# Designing a minibinder against Peroxin-7

The target is Peroxin-7 from Malassezia.

Target sequence: MMSVGGEVLSLDWNKYRPMTLATGSTDRAVKVWDMRKSAGGMAAAAPVTESTVLVGHQYAVRGLAWSTHQPSILASASYDMSVRIWNVDDAPPSHQVSVLNTPRMVYPMHKEFVVGVAWSLFEPGLLASTSWDTETHVWPAAA

Starting binder: RTREERMQRLFSFFERLLREVRRNKGNVSYEDVRELLTEFIEKIAEDEEERREMERLGEAFMRHIARLLRQ

Predicted structure:
Amino acid sequence: MMSVGGEVLSLDWNKYRPMTLATGSTDRAVKVWDMRKSAGGMAAAAPVTESTVLVGHQYAVRGLAWSTHQPSILASASYDMSVRIWNVDDAPPSHQVSVLNTPRMVYPMHKEFVVGVAWSLFEPGLLASTSWDTETHVWPAAA
Amino acid sequence: RTREERMQRLFSFFERLLREVRRNKGNVSYEDVRELLTEFIEKIAEDEEERREMERLGEAFMRHIARLLRQ
């Protein structure tokens, strides 16, 4: 069982790294879970814990998408009207939970809550983001 | 309860109201939703600064509710 602070509003399985999942929550955290790092603990019935927390959104995280072309790149959409682009491999190493507070990009141009993100399957690094202002923005998000 | 926990409760309440509006569009008015949200914010906010923040977020939420109910 994974313990997530607050209500989980979004999740996405990594497309390249089996056993890797991201969750977004009302507690404004984005969490990355890596079941490979927990393999020994699963046999002992211990709860699965996150491997990395991505911190910095000001309000709940409502949308998430792993990149279709870059295995470590994750986009998050928030009630704080921003999209953040993370390279989860930037997280400093830790024996327990890594904390990453430095996104690769912050996209601040939406005027209301951002509720969805999706990466293009065919144009590498191209992201669509949607907001309650009824606009969808399409922009080059990954370097 | 901490400020973080109260903010979590607000966003969870937004999600519950959205579900109710989507389920019952013909039976739920904008004013019904606004009253419920106002009452919730009054109940959980613990100081004036926090209440003003929650009210700003609530106004953004209510703009979306208005759009949903016009569809």

All structures and outcomes here come from calculation, and no affinity has been measured.

## Helix 1 and the target's T26 and D27

What does the swap Q8→E do to the starting binder, the first parent?

Prediction: It gives a poorer predicted binder, and the parent stays. Like glutamine, the glutamate on helix 1 hydrogen-bonds to the backbone of target G6 and rests against D27; it also reaches T26. Placing an acid beside the acidic D27 may be the cost. Nearby, binder F11, S12 and F14 lose contacts with target T26, E7 and Y79, respectively.

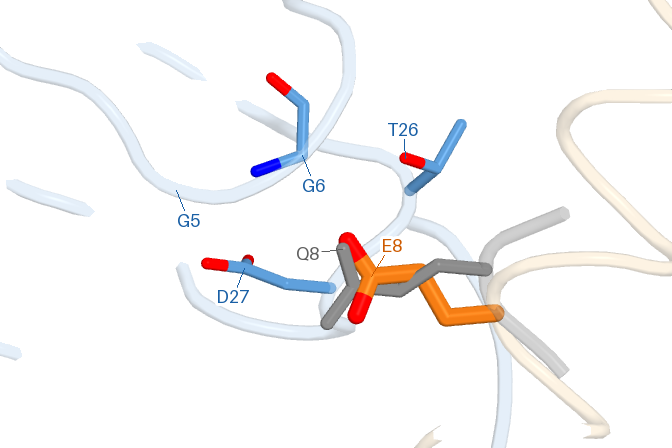
Q8→E beside target G6, T26 and D27, with the old side chain gray, the new one orange and target residues blue. In every panel, a dashed line is a polar contact in that particular model; the text follows the consensus of the predictions, so the two can differ.

How does F11→Y/E15→L/R56→Y fare?

Prediction: The calculation strongly disfavors it and finds no reliable bound arrangement. In the parent, binder F11 nestles among target T26, Y59, A60 and Y79, while binder R56 only grazes Y59. Binder E15 forms a salt bridge with target R62 and a hydrogen bond with Y79. Leucine can make neither, a plausible cause, though the swaps are not separated here.

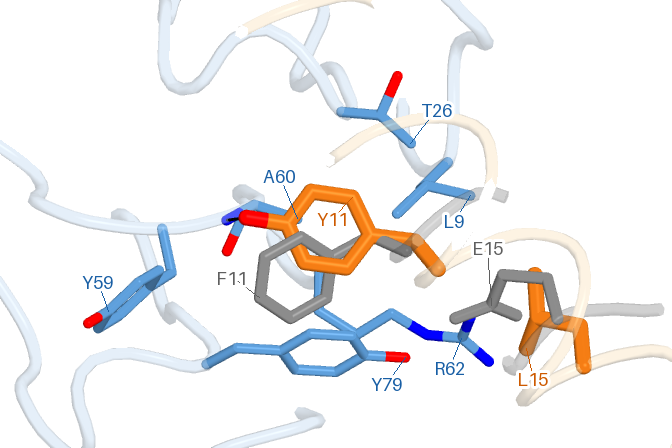
F11→Y and E15→L with target L9, Y59, R62 and Y79.

## Helix 3 and the target's E112, F113 and W132

What follows from E46→A/R52→A/A60→H?

Prediction: This is a better predicted binder and becomes the parent. Binder positions 46 and 52 have no lasting target contact before or after. On helix 3, alanine 60 touches only target F113, whereas histidine also reaches M81 and E112 and hydrogen-bonds to the latter. Binder R67 gives up its salt bridge to E112. A ring that both packs and donates a hydrogen bond may suit this spot, but it is not tested alone.

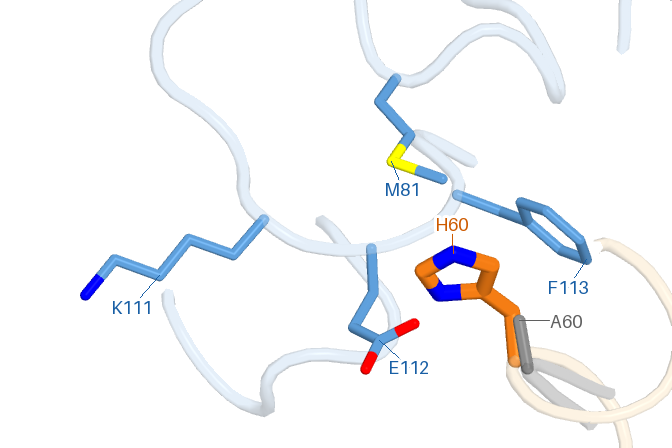
A60→H with target M81, E112 and F113.

What happens with E15→Q/E53→D/L57→V/R63→A?

Prediction: The variant is a much poorer predicted binder, with no dependable placement on the target, and is dropped. The swaps remove the charges that binder E15 and R63 pair with target R62 and E112. They also shorten binder E53 and L57, which both lie against target Y59. Any of these changes could contribute.

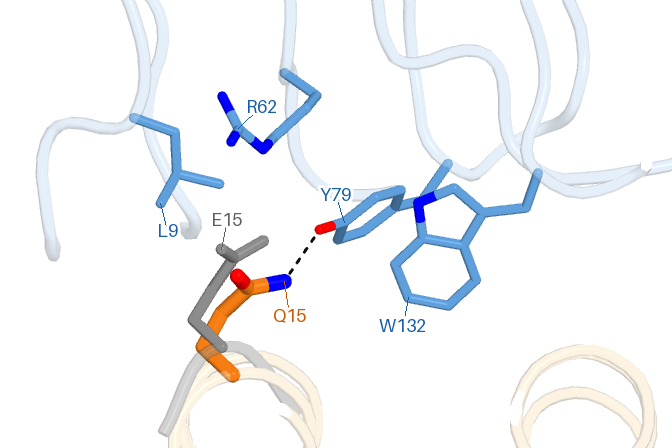
E15→Q with target L9, R62, Y79 and W132.

Where does E53→V/F61→D/H64→L lead?

Prediction: It is heavily disfavored by the calculation, which cannot settle on a complex. In the parent, binder E53 hydrogen-bonds to target Y59, binder F61 and H64 lean on target W132, and H64 hydrogen-bonds to it too. Valine and leucine cannot supply those bonds, and aspartate is probably an unsuitable partner for the broad tryptophan ring.

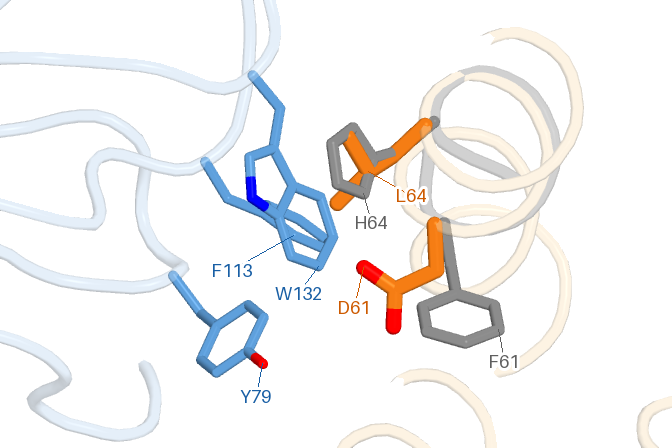
F61→D and H64→L near target F113 and W132, with the variant overlaid on the parent's pose.

## Helix 1, from the target's R28 to W132

What is the effect of F14→A/E15→R/L18→Y?

Prediction: A far poorer predicted binder results, its position uncertain, so the parent is kept. Alanine removes the ring that binder F14 sets against target F113, and tyrosine adds bulk where binder L18 meets target W132. Arginine 15 would face the target's R62, possibly turning attraction into repulsion.

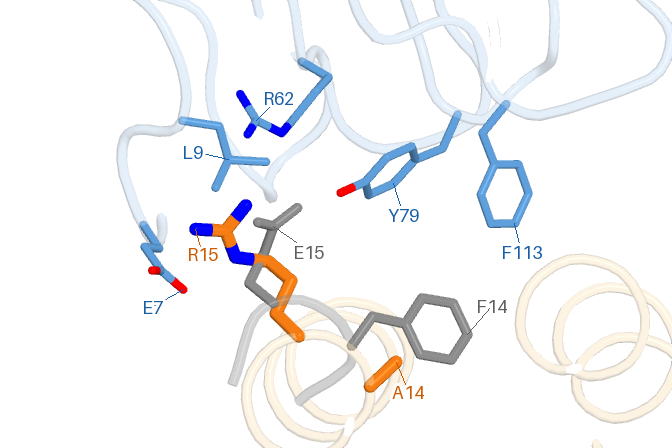
E15→R and F14→A with target E7, R62, Y79 and F113.

How does E4→R/M7→L/F14→A/F61→K compare?

Prediction: The calculation disfavors it by a wide margin and yields no trustworthy complex. The parent's E4 pairs with target R28, and its M7 touches Y59. Its F14 and F61 cover target F113 and W132, so losing both rings may strip away important hydrophobic packing. The individual effects remain unresolved.

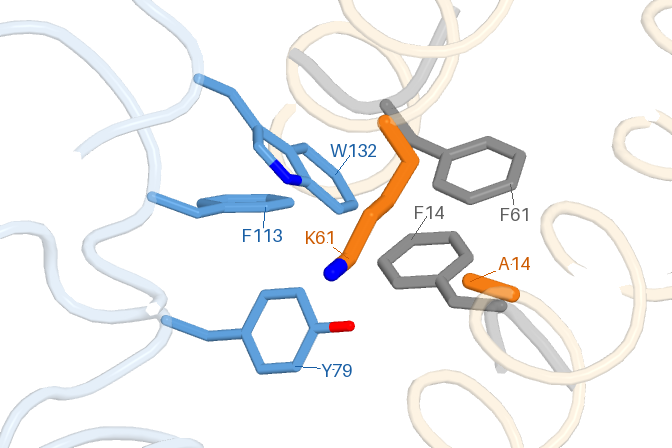
F61→K and F14→A near target Y79, F113 and W132, with the variant superimposed on the parent's pose.

What comes of R1→S/L18→G/Y30→E/T38→D?

Prediction: The calculation favors this set, and it is carried forward. Of these binder residues, only L18 steadily touches the target, at W132, and glycine gives that up. Binder H64 loses its hydrogen bond to W132, and binder R67 leaves target T134. Binder R22 no longer sits near the like-charged target R62, which may help, but the contacts do not clearly explain the gain.

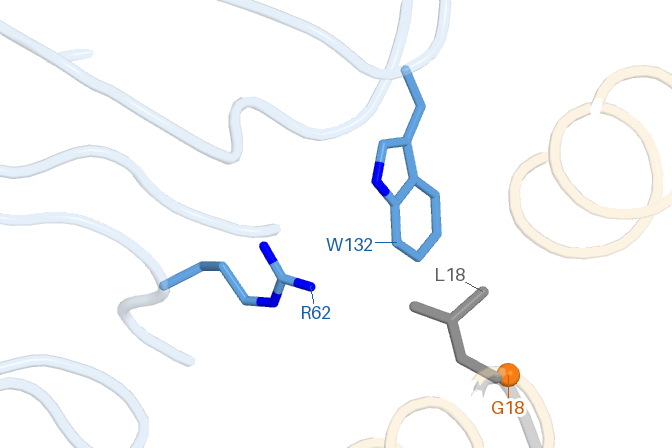
L18→G with target R62 and W132.

What about Q8→G on its own?

Prediction: It makes a better predicted binder and the next parent. The outgoing glutamine presses on target T26 and D27, while glycine only brushes T26. Since glutamate here is disfavored in an earlier step, this loop may prefer room to a long polar neighbor, even though glycine usually destabilizes helices.

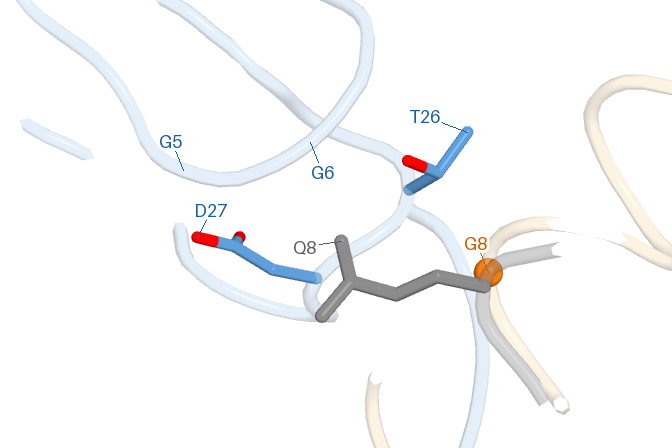
Q8→G with target G6, T26 and D27.

## Around the target's Y59 and F113

How does F11→L/E15→H/L57→Q turn out?

Prediction: This is a much poorer predicted binder, lacking a credible binding position. The set removes binder F11's ring from target Y59, A60 and Y79, takes away the acid facing target R62, and puts a polar amide between target Y59 and F113. Each could weaken the modelled interface.

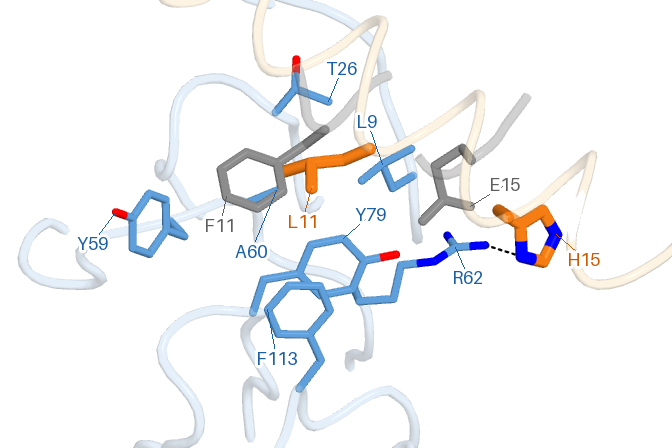
F11→L and E15→H with target Y59, A60, R62 and Y79.

What does L57→H do alone?

Prediction: It is strongly disfavored by the calculation, and leucine stays. Histidine keeps leucine's contacts with target Y59 and F113 and adds a hydrogen bond to Y59, while binder F11 newly touches F113. These contacts do not account for the drop. Perhaps the space between the two aromatic rings suits an aliphatic side chain better than a rigid, polar one.

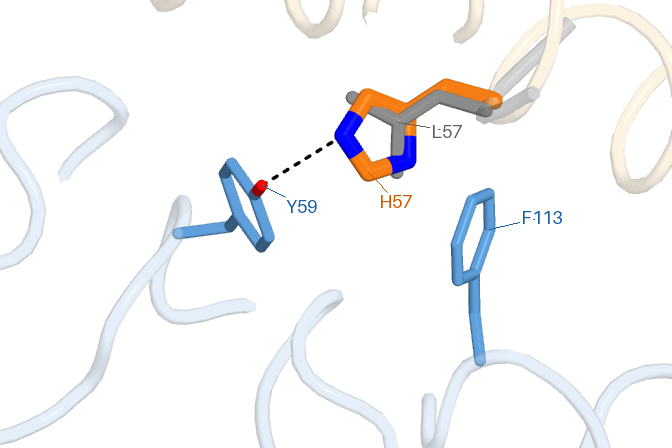
L57→H with target Y59 and F113.

What happens when E4→K reverses a charge?

Prediction: The calculation rates it about level with the parent, which is retained. Binder position 4 loses its salt bridge to target R28 and rests on D27 instead, and binder R3 comes near the like-charged R28. The bridge therefore seems dispensable, or the new contact makes up for it.

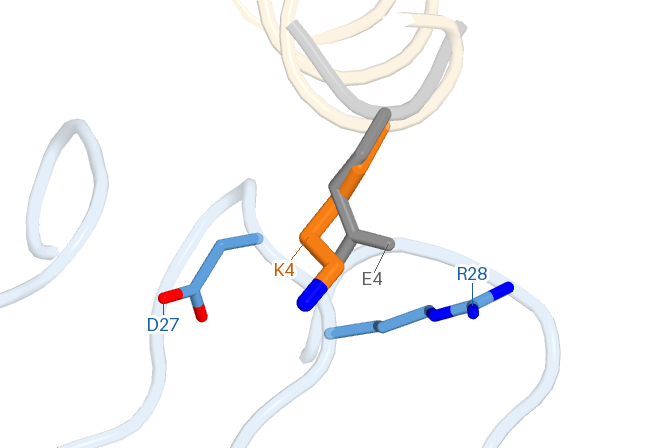
E4→K with target D27 and R28.

How does M7→I/H60→R/H64→I perform?

Prediction: It is a far poorer predicted binder and is set aside. Isoleucine 7 still touches target Y59. Arginine 60 keeps M81 and F113 as target neighbors, forms a salt bridge with E112 and hydrogen-bonds to the K111 backbone. Isoleucine 64 meets target F113 as well as W132. The contacts leave the loss unexplained, although isoleucine is less comfortable in helices than methionine.

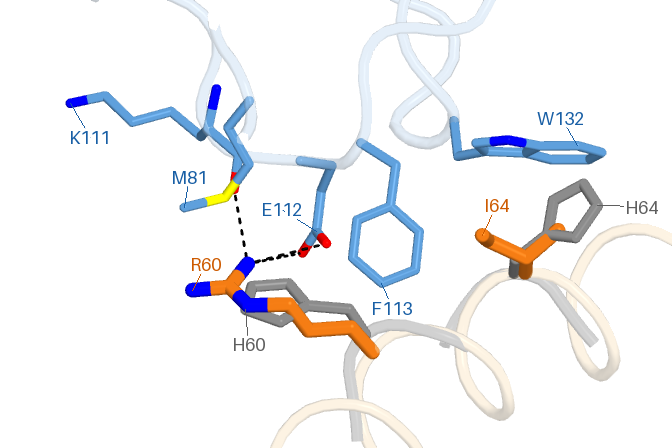
H60→R and H64→I with target M81, K111, E112, F113 and W132.

What does E4→D/F11→W/E53→L bring?

Prediction: The combination is disfavored by the calculation. Aspartate 4 preserves the bridge to target R28, and tryptophan 11 extends phenylalanine's contacts to target T26 and F113. Leucine 53, however, loses the hydrogen bond to target Y59 and hardly reaches it. That loss, or crowding by the larger ring, may be responsible.

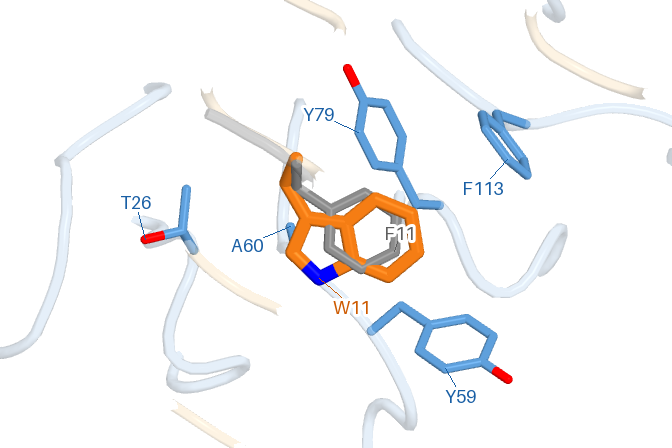
F11→W with target T26, Y59, A60, Y79 and F113.

## Facing the target's R62 and Y79

What is the result of E15→A?

Prediction: This single swap makes a much poorer predicted binder. The parent's glutamate lies against target L9 and R62, pairs with R62's charge and hydrogen-bonds to Y79. Alanine holds none of these contacts. This suggests that losing E15 could by itself explain the earlier steps that replace it.

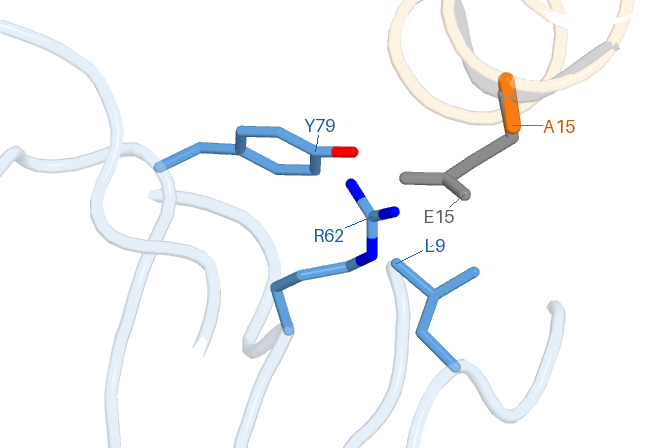
E15→A with target L9, R62 and Y79.

And what of E15→D?

Prediction: The calculation disfavors it, though less severely than alanine, and glutamate remains. Aspartate retains the salt bridge to target R62 and the hydrogen bond to Y79 but no longer packs against L9 or R62. Binder E4 picks up a contact with target D27. Charge appears to do much of the work at position 15, with glutamate's extra methylene improving the fit.

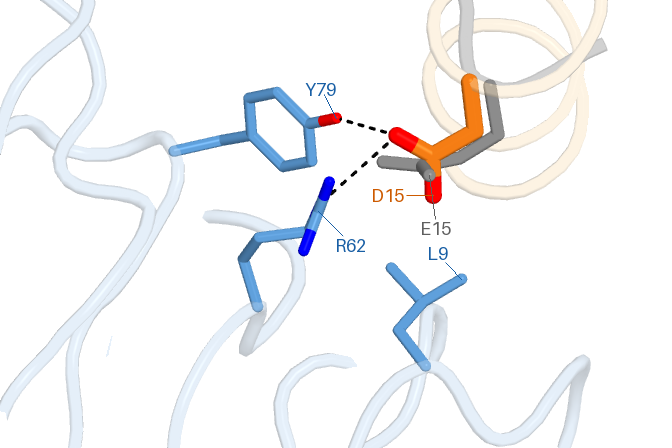
E15→D with target L9, R62 and Y79.

## What the target wants

The best design carries R1→S/Q8→G/L18→G/Y30→E/T38→D/E46→A/R52→A/A60→H. It is a far better predicted binder than the start, and its modelled interface is confident.

Final binder: STREERMGRLFSFFERLGREVRRNKGNVSEEDVRELLDEFIEKIAADEEERAEMERLGEHFMRHIARLLRQ

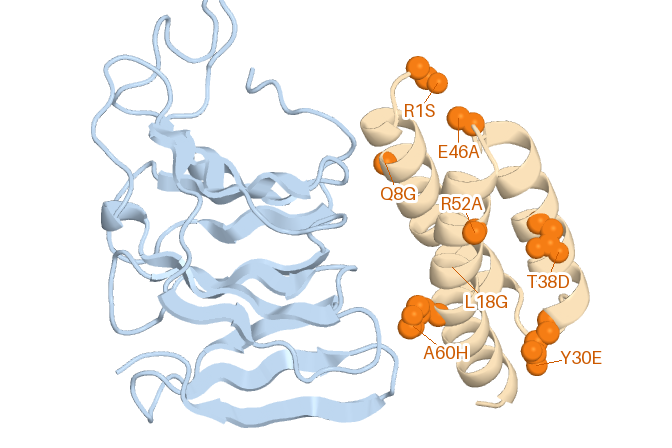
The whole final complex, with the target pale blue, the binder pale orange and side chains that differ from the start as orange spheres.

The predictions most clearly favor glutamate at binder position 15, facing target R62 and Y79, and leucine at 57, against target Y59 and F113. They also prefer glycine at 8, beside target T26 and D27.

Evidence from combined swaps is less certain. It favors phenylalanines at binder positions 11, 14 and 61 against the target's aromatic residues, glutamate at 53 for target Y59, and histidines at 60 and 64 for target E112 and W132. Binder position 4 tolerates either charge, and a side chain at 18 appears unnecessary.

The calculations argue against shortening or neutralizing binder E15, placing histidine at 57, or putting glutamate at 8. They also caution against choosing a swap for its added contacts, since several variants gain contacts and are still poorer predicted binders.